# Mutations at a Nanobody Interface with a Bradyrhizobium Methyltransferase

## The covered surface

The target is a class I SAM-dependent methyltransferase from Bradyrhizobium diazoefficiens, possibly shown as a single domain. Enzymes of this class transfer a methyl group from S-adenosylmethionine to a substrate.

Target sequence: MTCAGKRKRERSWRIEYRAPADARATGLPAGSIDCAVSVETLEHIPKSDIAAIFKELRRIMRPDGLVLMQIDYGDHFKGFDPSISSFNFLTYSEGDWAPFQSRFQYVNRLRHSEYLQLFREAGFELLSDQPDRRPPEQDILRRLAPCFRGFSEEDLFTLGSLIVGRPADLPGSN

The nanobody covers a face built mostly from strands. One part is rich in arginine, with Arg9 and Arg11 beside Glu10, Ser12 and Trp13. Next to it lies a greasy patch that includes Val39, Leu68, Leu162 and Val164, bordered by the polar residues Gln70, Ser128 and Gln130 and by the acidic Asp132.

Starting binder sequence: DVQLVESGGGLVQPGGSLRLSCAASESTLSKYAMAWYRQGPGEQRELVAVILQDGELVYADSVKGRFTISRDNAKNMVYLLMSNLRPEDTAVYYCNRLTSGPWGQGTQVTVSS

Folding the sequences together gives this model.
Amino acid sequence: MTCAGKRKRERSWRIEYRAPADARATGLPAGSIDCAVSVETLEHIPKSDIAAIFKELRRIMRPDGLVLMQIDYGDHFKGFDPSISSFNFLTYSEGDWAPFQSRFQYVNRLRHSEYLQLFREAGFELLSDQPDRRPPEQDILRRLAPCFRGFSEEDLFTLGSLIVGRPADLPGSN
Amino acid sequence: DVQLVESGGGLVQPGGSLRLSCAASESTLSKYAMAWYRQGPGEQRELVAVILQDGELVYADSVKGRFTISRDNAKNMVYLLMSNLRPEDTAVYYCNRLTSGPWGQGTQVTVSS
Repeated sequence: MTCAGKRKRERSWRIEYRAPADARATGLPAGSIDCAVSVETLEHIPKSDIAAIFKELRRIMRPDGLVLMQIDYGDHFKGFDPSISSFNFLTYSEGDWAPFQSRFQYVNRLRHSEYLQLFREAGFELLSDQPDRRPPEQDILRRLAPCFRGFSEEDLFTLGSLIVGRPADLPGSN
Repeated sequence: DVQLVESGGGLVQPGGSLRLSCAASESTLSKYAMAWYRQGPGEQRELVAVILQDGELVYADSVKGRFTISRDNAKNMVYLLMSNLRPEDTAVYYCNRLTSGPWGQGTQVTVSS
């Protein structure tokens, strides 16, 4: 990707998504921001709220704006128990996973492809995708919970990503 | 895996300048957006500056106009030039490819009179 047609070489972010409270309804004017950044935040937000956040972001973003999203797809319990895989939580059914959640440490288990789908559905296009792909782990695959069986091995073993995008040019904008 | 080693930190008076360096062990730097993060005492690690693959620069508002991220793909290096430093810039600074890890040891910057 090049920015040769743009007049800006430097940007500062105006919105950093740290919690979901007002991100779905910012109060900002349409087309008013030129850069939004999210760092290790979206994995702590339910999928439906992420979809709503992306729709609001699409509304407030300038047509030539940028969105940068750095997302962690790993099992956060590895920080407490380094002996487990970063993908260990893919082995739990939703029912078995629920007891590990708390109001202070909610973590969704969305995979990279799901974020990309939500982003595109909200009217964004990708400029860059920088996934941290890891080798498949056979123990995890053998114990994979049924809810994850529809994902490719590549998607399952993506540990994180930087996603860079912009508002899509939508045909039929009248 | 890529090894990232930060250097150039130190003790500096308010208003001073430092240049941080980040050396990568592999010549894959040009394929990635690169970033500097910092972590102050008792704080979470925060993103400070980003350089995209196409050279576009993005800064936290708190450092824009004072900090400059750059890279030299031939030397496989990323830099953070910090000027007009303030006590709140005191932190351990890390560079990364904007992934979950791995993190280097970082380089300590202390701004104190």

In the starting binder, CDR2 does much of the work. Glu56 forms a salt bridge with target Arg11, Leu57 and Tyr59 pair through their backbones with target residues 9 to 13, and Val58 rests on Trp13. CDR1 and CDR3 reach Gln130, and Leu98 in CDR3 covers Leu162.

Binding outcomes here are judged from the interfaces of predicted structures; both are computed, not measured. Each candidate is compared with the working design, which changes only when predicted binding improves.

## V50Y/D54L

Both mutations fall in CDR2. Val50 sits against target Leu68, while Asp54 only grazes Cys3. The candidate is expected to reduce affinity sharply. Its modelled placement is too uncertain for new contacts to be read. Tyrosine is much larger than valine, so crowding at position 50 is a plausible cause, but the pair leaves the effect of D54L unresolved.

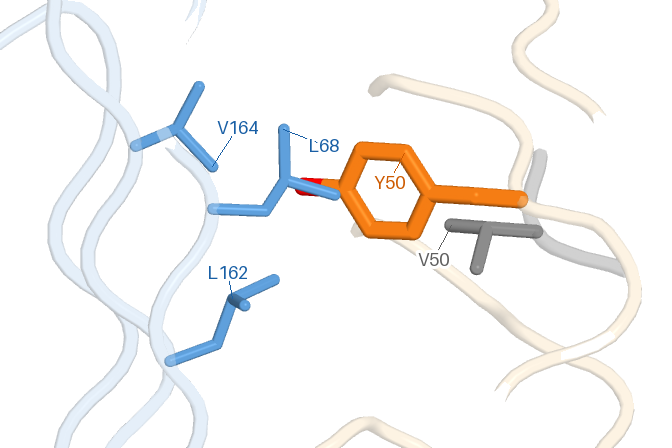
Close-up of V50Y near target Leu68, Leu162 and Val164, with the old side chain in gray, the new one in orange and the target's residues in blue. Throughout, dashed lines are the polar contacts of just the one model drawn; the text counts only contacts that most of the models share.

## D54E/R97Y

Asp54 again has only a slight contact with Cys3. Arg97, in CDR3, bonds to target Gln130 through its backbone. Predicted binding is essentially unchanged. Glu54 finds no lasting partner, and Tyr97 keeps the same backbone hydrogen bond, which probably explains why so large a side-chain swap matters little. Elsewhere, binder Gln53 loses a hydrogen bond to Gln130 and Lys64 gains contact with Glu10.

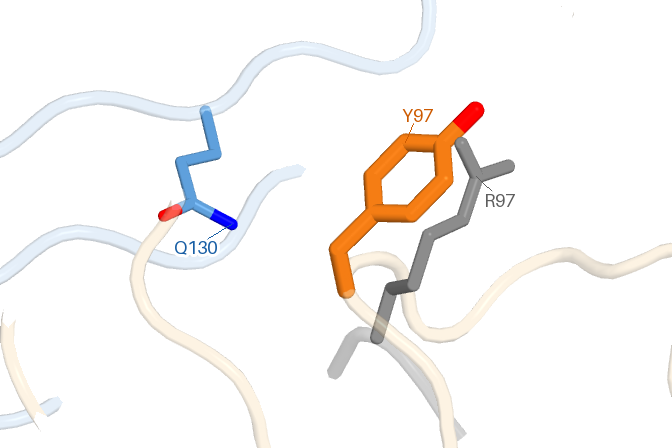
Close-up of R97Y beside target Gln130.

## D54W/S100Y

This candidate changes Asp54 in CDR2 and Ser100 in CDR3, where the serine makes only light contact with target residues such as Gln70 and Asp72. Predicted binding is improved, and both mutations enter the working design. Trp54 now lies against Leu127, Ser128 and Val164, whereas Tyr100 still touches its neighbors lightly. Binder Thr99 also gains contact with Gln130. The broad aromatic surface of tryptophan likely suits the greasy residues here, though the pair was not separated.

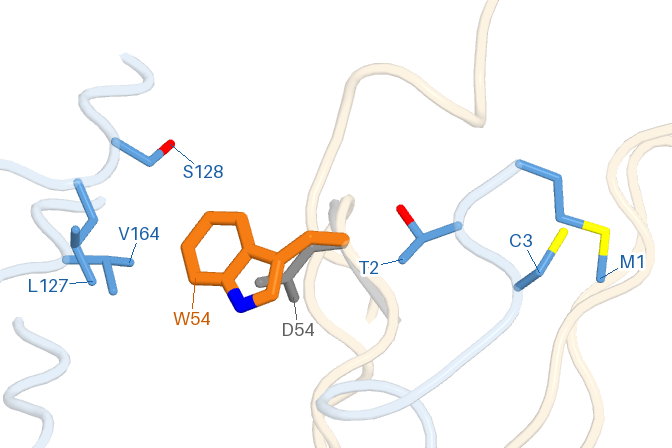
Close-up of D54W with target Met1, Thr2, Cys3, Leu127, Ser128 and Val164.

## Y32F/V58T

Tyr32 in CDR1 rests on target Gln130, and Val58 in CDR2 rests on Trp13. Predicted binding is reduced. Phe32 has only a faint contact with Gln130, the neighboring Ala33 loses its backbone hydrogen bond to that residue, and Thr58 turns up against Cys35 instead of Trp13. Threonine is more polar than valine, which may make it a poorer partner for this patch, but either mutation could carry the loss.

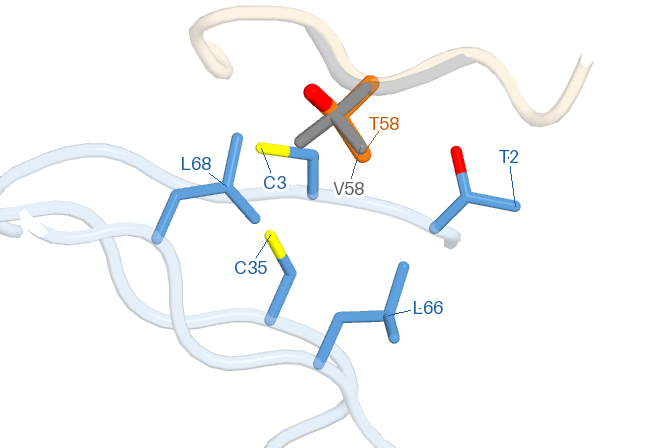
Close-up of V58T near target Thr2, Cys3, Cys35, Leu66 and Leu68, with the old binder laid onto the new pose.

## E56R/Y100G

Glu56, in CDR2, lies along target Arg9 and Arg11 and forms a salt bridge with Arg11. Tyr100, in CDR3, makes light contacts around Gln70 and Asp132. Affinity is expected to fall sharply, and no dependable pose emerges from which to read contacts. Placing an arginine opposite two arginines replaces attraction with repulsion, a likely contributor. Losing the Tyr100 side chain may add to the damage.

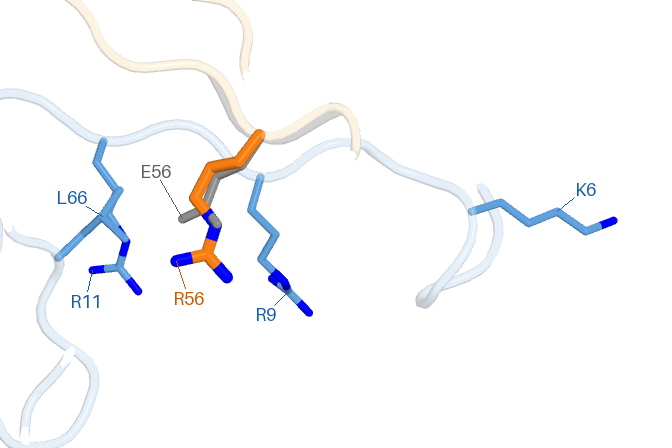
Close-up of E56R near target Lys6, Arg9, Arg11 and Leu66.

## L52P/Y59H

Both positions are in CDR2. Leu52 lightly touches target Leu66, Leu68 and Val164, and Tyr59 shares backbone hydrogen bonds with Arg11 and Trp13. Predicted binding is strongly reduced, and the binder's placement becomes unreliable, so its contacts cannot be compared. Proline restricts the backbone, which may disturb the loop, but the result cannot be assigned to one mutation.

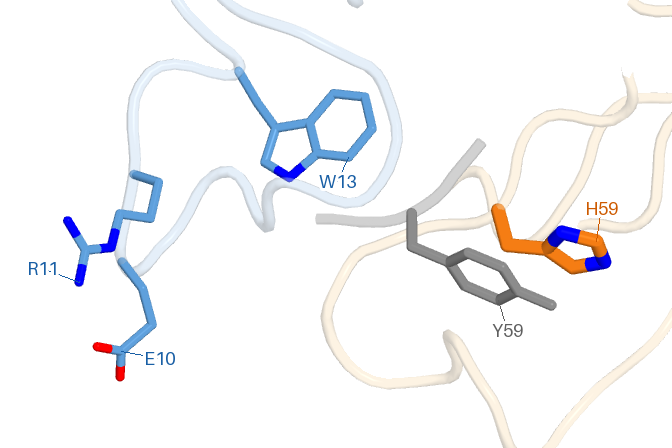
Close-up of Y59H beside target Glu10, Arg11 and Trp13.

## Q53V/G55D

In CDR2, Gln53 hydrogen-bonds to target Ser128, while Gly55 has no stable contact. Predicted binding is unchanged, to within a small margin. Val53 gives up the hydrogen bond and only skims Gln130; Asp55 remains without a partner. Tyr32 also loses its contact with Gln130, while Lys64 gains one with Glu10. The Gln53 bond therefore seems dispensable, at least in this combination.

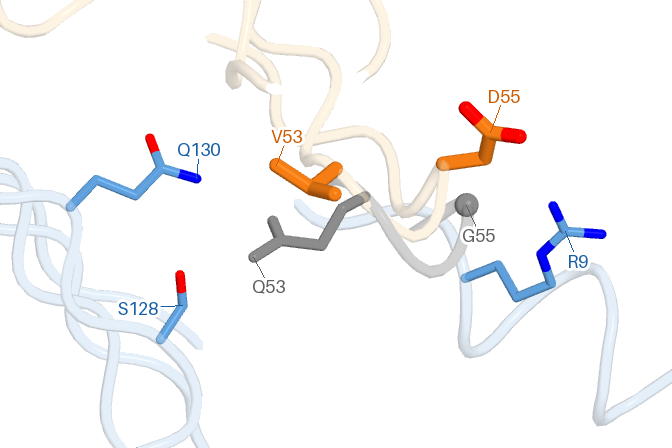
Close-up of Q53V and G55D with target Arg9, Ser128 and Gln130.

## Y32R/E56S

Here Tyr32, which rests on Gln130, and Glu56, which pairs with Arg11, change together. The candidate is expected to reduce affinity sharply, with no trustworthy pose to inspect. Serine is short and uncharged, so it cannot replace glutamate's salt bridge. That is a reasonable inference for part of the loss, but Y32R brings a new positive charge to CDR1 and may contribute too.

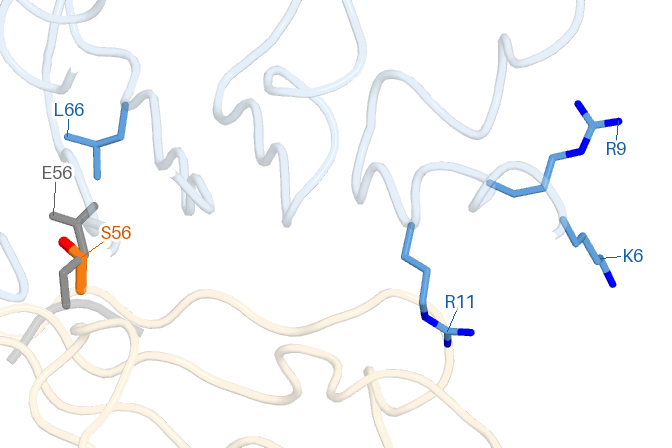
Close-up of E56S near target Lys6, Arg9, Arg11 and Leu66.

## Y59L/L98Y

Tyr59 in CDR2 bonds through its backbone to Arg11 and Trp13; Leu98 in CDR3 covers target Leu162. Predicted binding is unchanged overall. Leu59 keeps both backbone partners and rests on Glu10, while Tyr98 spans Gln70 and Leu162. Val58 gains Leu68 and Tyr100 gains Asp72, but Lys64 loses Arg11. Because the backbone pairing survives, an aromatic side chain at position 59 appears unnecessary.

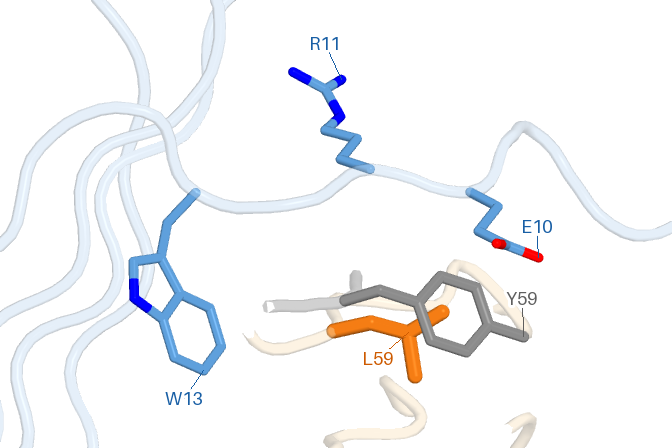
Close-up of Y59L beside target Glu10, Arg11 and Trp13.

## G55A/Y59F

Gly55 has no steady target contact, and Tyr59 contributes its backbone bonds to Arg11 and Trp13. Despite the modest size of both mutations, predicted binding is sharply reduced and the pose is not dependable. The contacts offer no clear explanation: leucine is tolerated at 59 in the previous candidate, and aspartate at 55 in an earlier one.

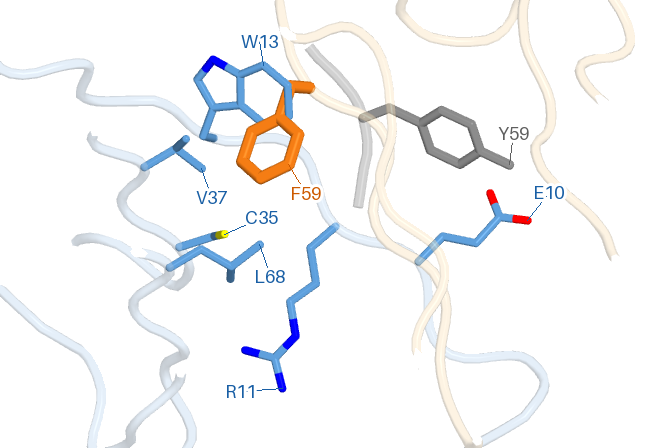
Close-up of Y59F, laid onto the earlier design's pose, near target Glu10, Arg11, Trp13, Cys35, Val37 and Leu68.

## L98V/T99S

These neighboring CDR3 residues both face the target, Leu98 against Leu162 and Thr99 against Gln130. Predicted binding is improved, so Val98 and Ser99 join Trp54 and Tyr100 in the working design. Val98 keeps Leu162, adds contact with Gln70 and makes a backbone hydrogen bond to Gln130. Ser99 touches its surroundings only lightly. The smaller side chains may let this stretch settle closer, but the gain belongs to the pair.

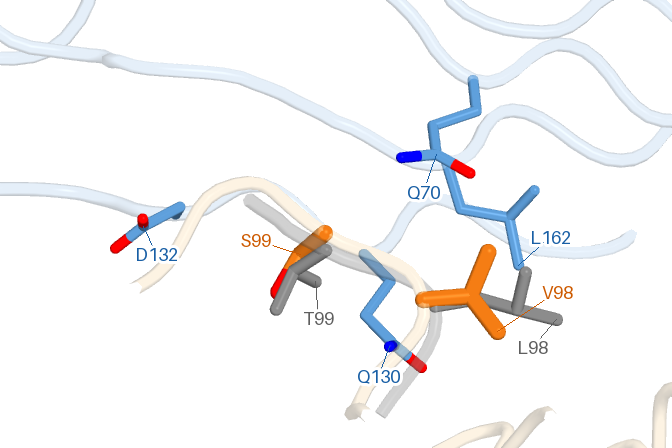
Close-up of T99S and L98V with target Gln70, Gln130, Asp132 and Leu162.

## L52I/Q53R

Leu52 makes light contact with Leu66, Leu68 and Val164, and Gln53 hydrogen-bonds to Ser128. Predicted binding is strongly reduced, without a confident placement for the new side chains. Arginine is larger than glutamine and charged, so it may fit poorly beside the greasy patch. L52I changes only the shape of a greasy side chain, yet its share of the loss remains unknown.

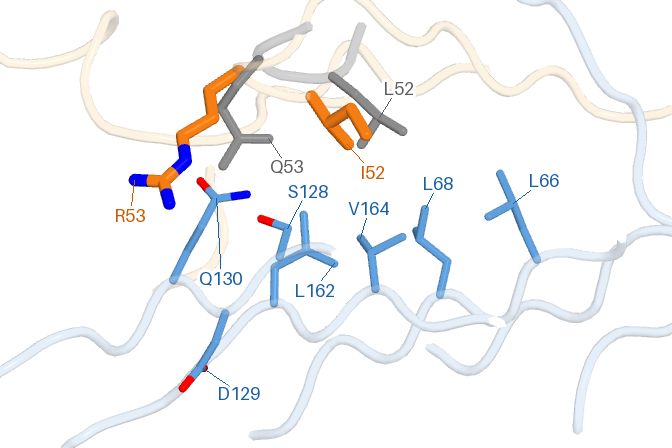
Close-up of L52I and Q53R near target Leu66, Leu68, Ser128, Asp129, Gln130, Leu162 and Val164.

## Y32H/S99N

Tyr32 rests on Gln130, and Ser99 lightly touches Gln70, Gln130 and Asp132. This candidate is expected to reduce affinity. His32 keeps only a trace of the Gln130 contact, while Asn99 shifts toward Asp132 and residues 160 to 162. Weaker contact by CDR1 might contribute, but the Q53V/G55D candidate loses the Tyr32 contact without a clear penalty, so the cause stays open.

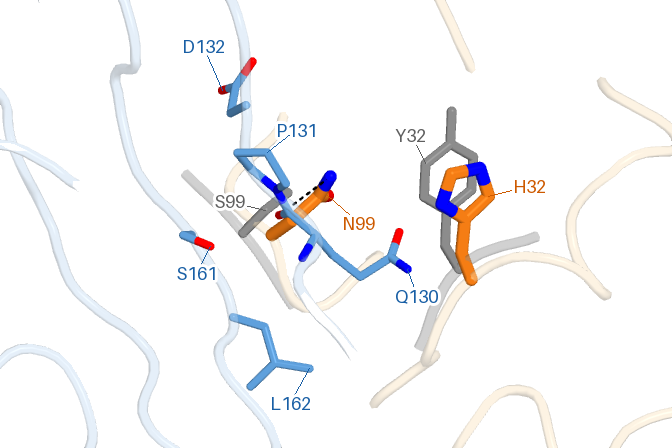
Close-up of S99N and Y32H with target Gln130, Pro131, Asp132, Ser161 and Leu162.

## W54D/Y100K

Trp54 covers Leu127, Ser128 and Val164, and Tyr100 lies against Asp132. Predicted binding is sharply reduced. Asp54 has no steady contact, whereas Lys100 gains a salt bridge with Asp72 and touches Leu159. Val98 loses its backbone hydrogen bond to Gln130. The new salt bridge evidently does not make up for the other changes, and the loss of tryptophan's greasy surface is a likely factor.

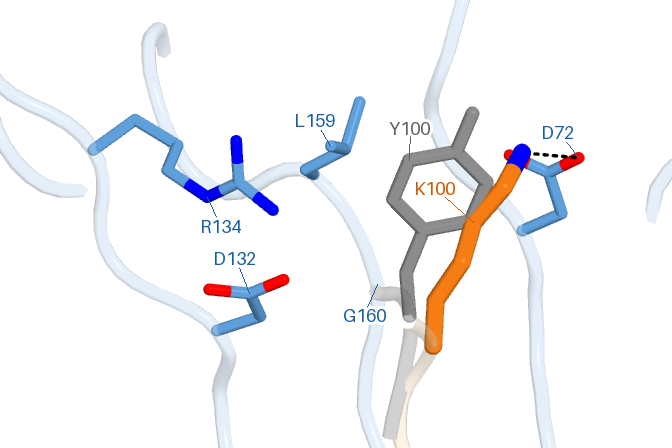
Close-up of Y100K near target Asp72, Asp132, Arg134, Leu159 and Gly160.

## G55H/V98D

Gly55 has no steady partner, while Val98 covers Gln70 and Leu162 and bonds through its backbone to Gln130. Predicted binding is reduced. His55 barely reaches Arg9, and Asp98 ends up against Asp132, where two negative charges probably repel. Arg45 gains a salt bridge with Glu40, and Arg97 and Ser99 gain backbone bonds to Gln130 and Gln70. Against that, Tyr37 loses its bond to Gln70, Leu47 its contact with Val39, and Glu56 its packing on Arg11.

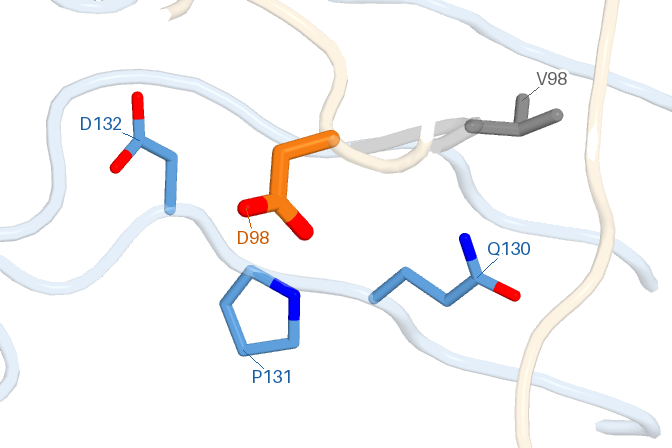
Close-up of V98D with target Gln130, Pro131 and Asp132, with the old binder laid onto the new pose.

## V58T/Y100Q

Val58 rests on Trp13 and Tyr100 on Asp132. The candidate is expected to reduce affinity sharply. Thr58 still meets Trp13 and adds Arg11 and Cys35, so a simple count of neighbors does not explain the result. Gln100 moves to Asp72, and Val98 loses its backbone bond to Gln130. Replacing an aromatic ring with a polar chain at 100 may matter, but the two effects are not separated.

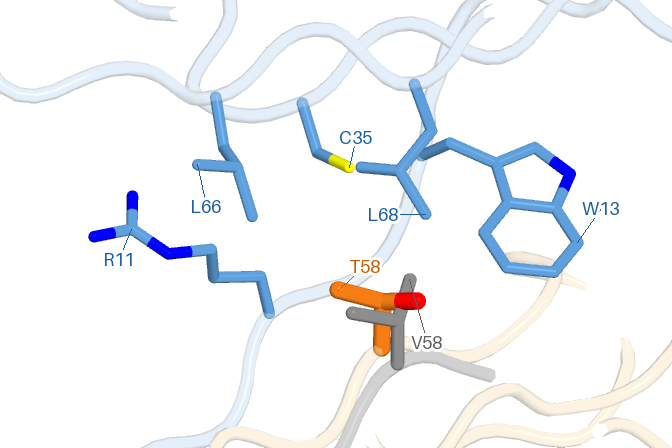
Close-up of V58T near target Arg11, Trp13, Cys35, Leu66 and Leu68.

## L57V/Y59L

Leu57 and Tyr59 both touch Glu10 and pair through their backbones, Leu57 with Arg9 and Arg11, Tyr59 with Arg11 and Trp13. Predicted binding is about the same. Val57 and Leu59 retain all of these contacts, which likely accounts for the tolerance; the only listed loss is Trp54's contact with Val164.

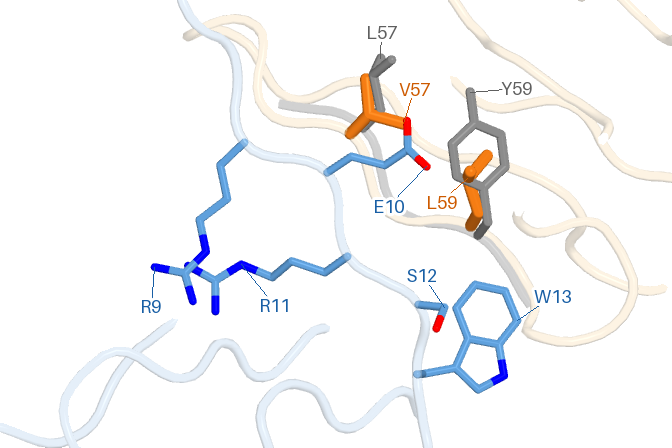
Close-up of Y59L and L57V beside target Arg9, Glu10, Arg11, Ser12 and Trp13.

## The final design

The best design carries D54W/S100Y/L98V/T99S. Its predicted binding is far better than that of the starting binder, with moderate confidence in the modelled interface.

Final binder sequence: DVQLVESGGGLVQPGGSLRLSCAASESTLSKYAMAWYRQGPGEQRELVAVILQWGELVYADSVKGRFTISRDNAKNMVYLLMSNLRPEDTAVYYCNRVSYGPWGQGTQVTVSS

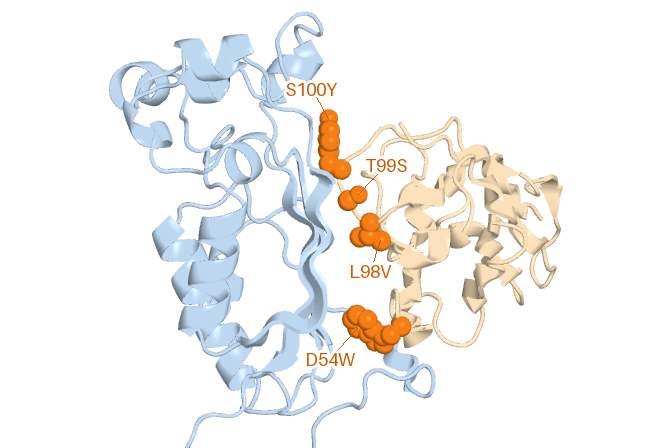
The whole final complex, with the target in pale blue, the binder in pale orange and the side chains that differ from the start as orange spheres.

## What this target wants from a binder

The predictions favor a negative charge at binder position 56, facing target Arg9 and Arg11. Both replacements of Glu56 come with sharp losses, although each has a partner mutation. At 54, they favor a large aromatic side chain over Leu127 and Val164: tryptophan arrives with a gain, and its reversal to aspartate accompanies a sharp loss.

Position 98 suits an uncharged side chain that can cover Leu162. Valine appears in the improved pair, tyrosine is tolerated, and aspartate beside Asp132 is best avoided. Tyrosine is the favored choice at 100, since glycine, lysine and glutamine all appear in much weaker candidates, but never alone. Valine is likewise the safer choice at 58, and tyrosine at 32, with the same caution.

At 57 and 59, backbone pairing seems to matter more than the exact side chain: valine and leucine, respectively, are tolerated. Phenylalanine and histidine at 59 appear only in failing pairs, so that freedom has unclear limits. Position 97 also works through its backbone. Finally, the predictions advise against proline or isoleucine at 52, arginine at 53 and tyrosine at 50, while leaving open how much each contributes to its pair's loss.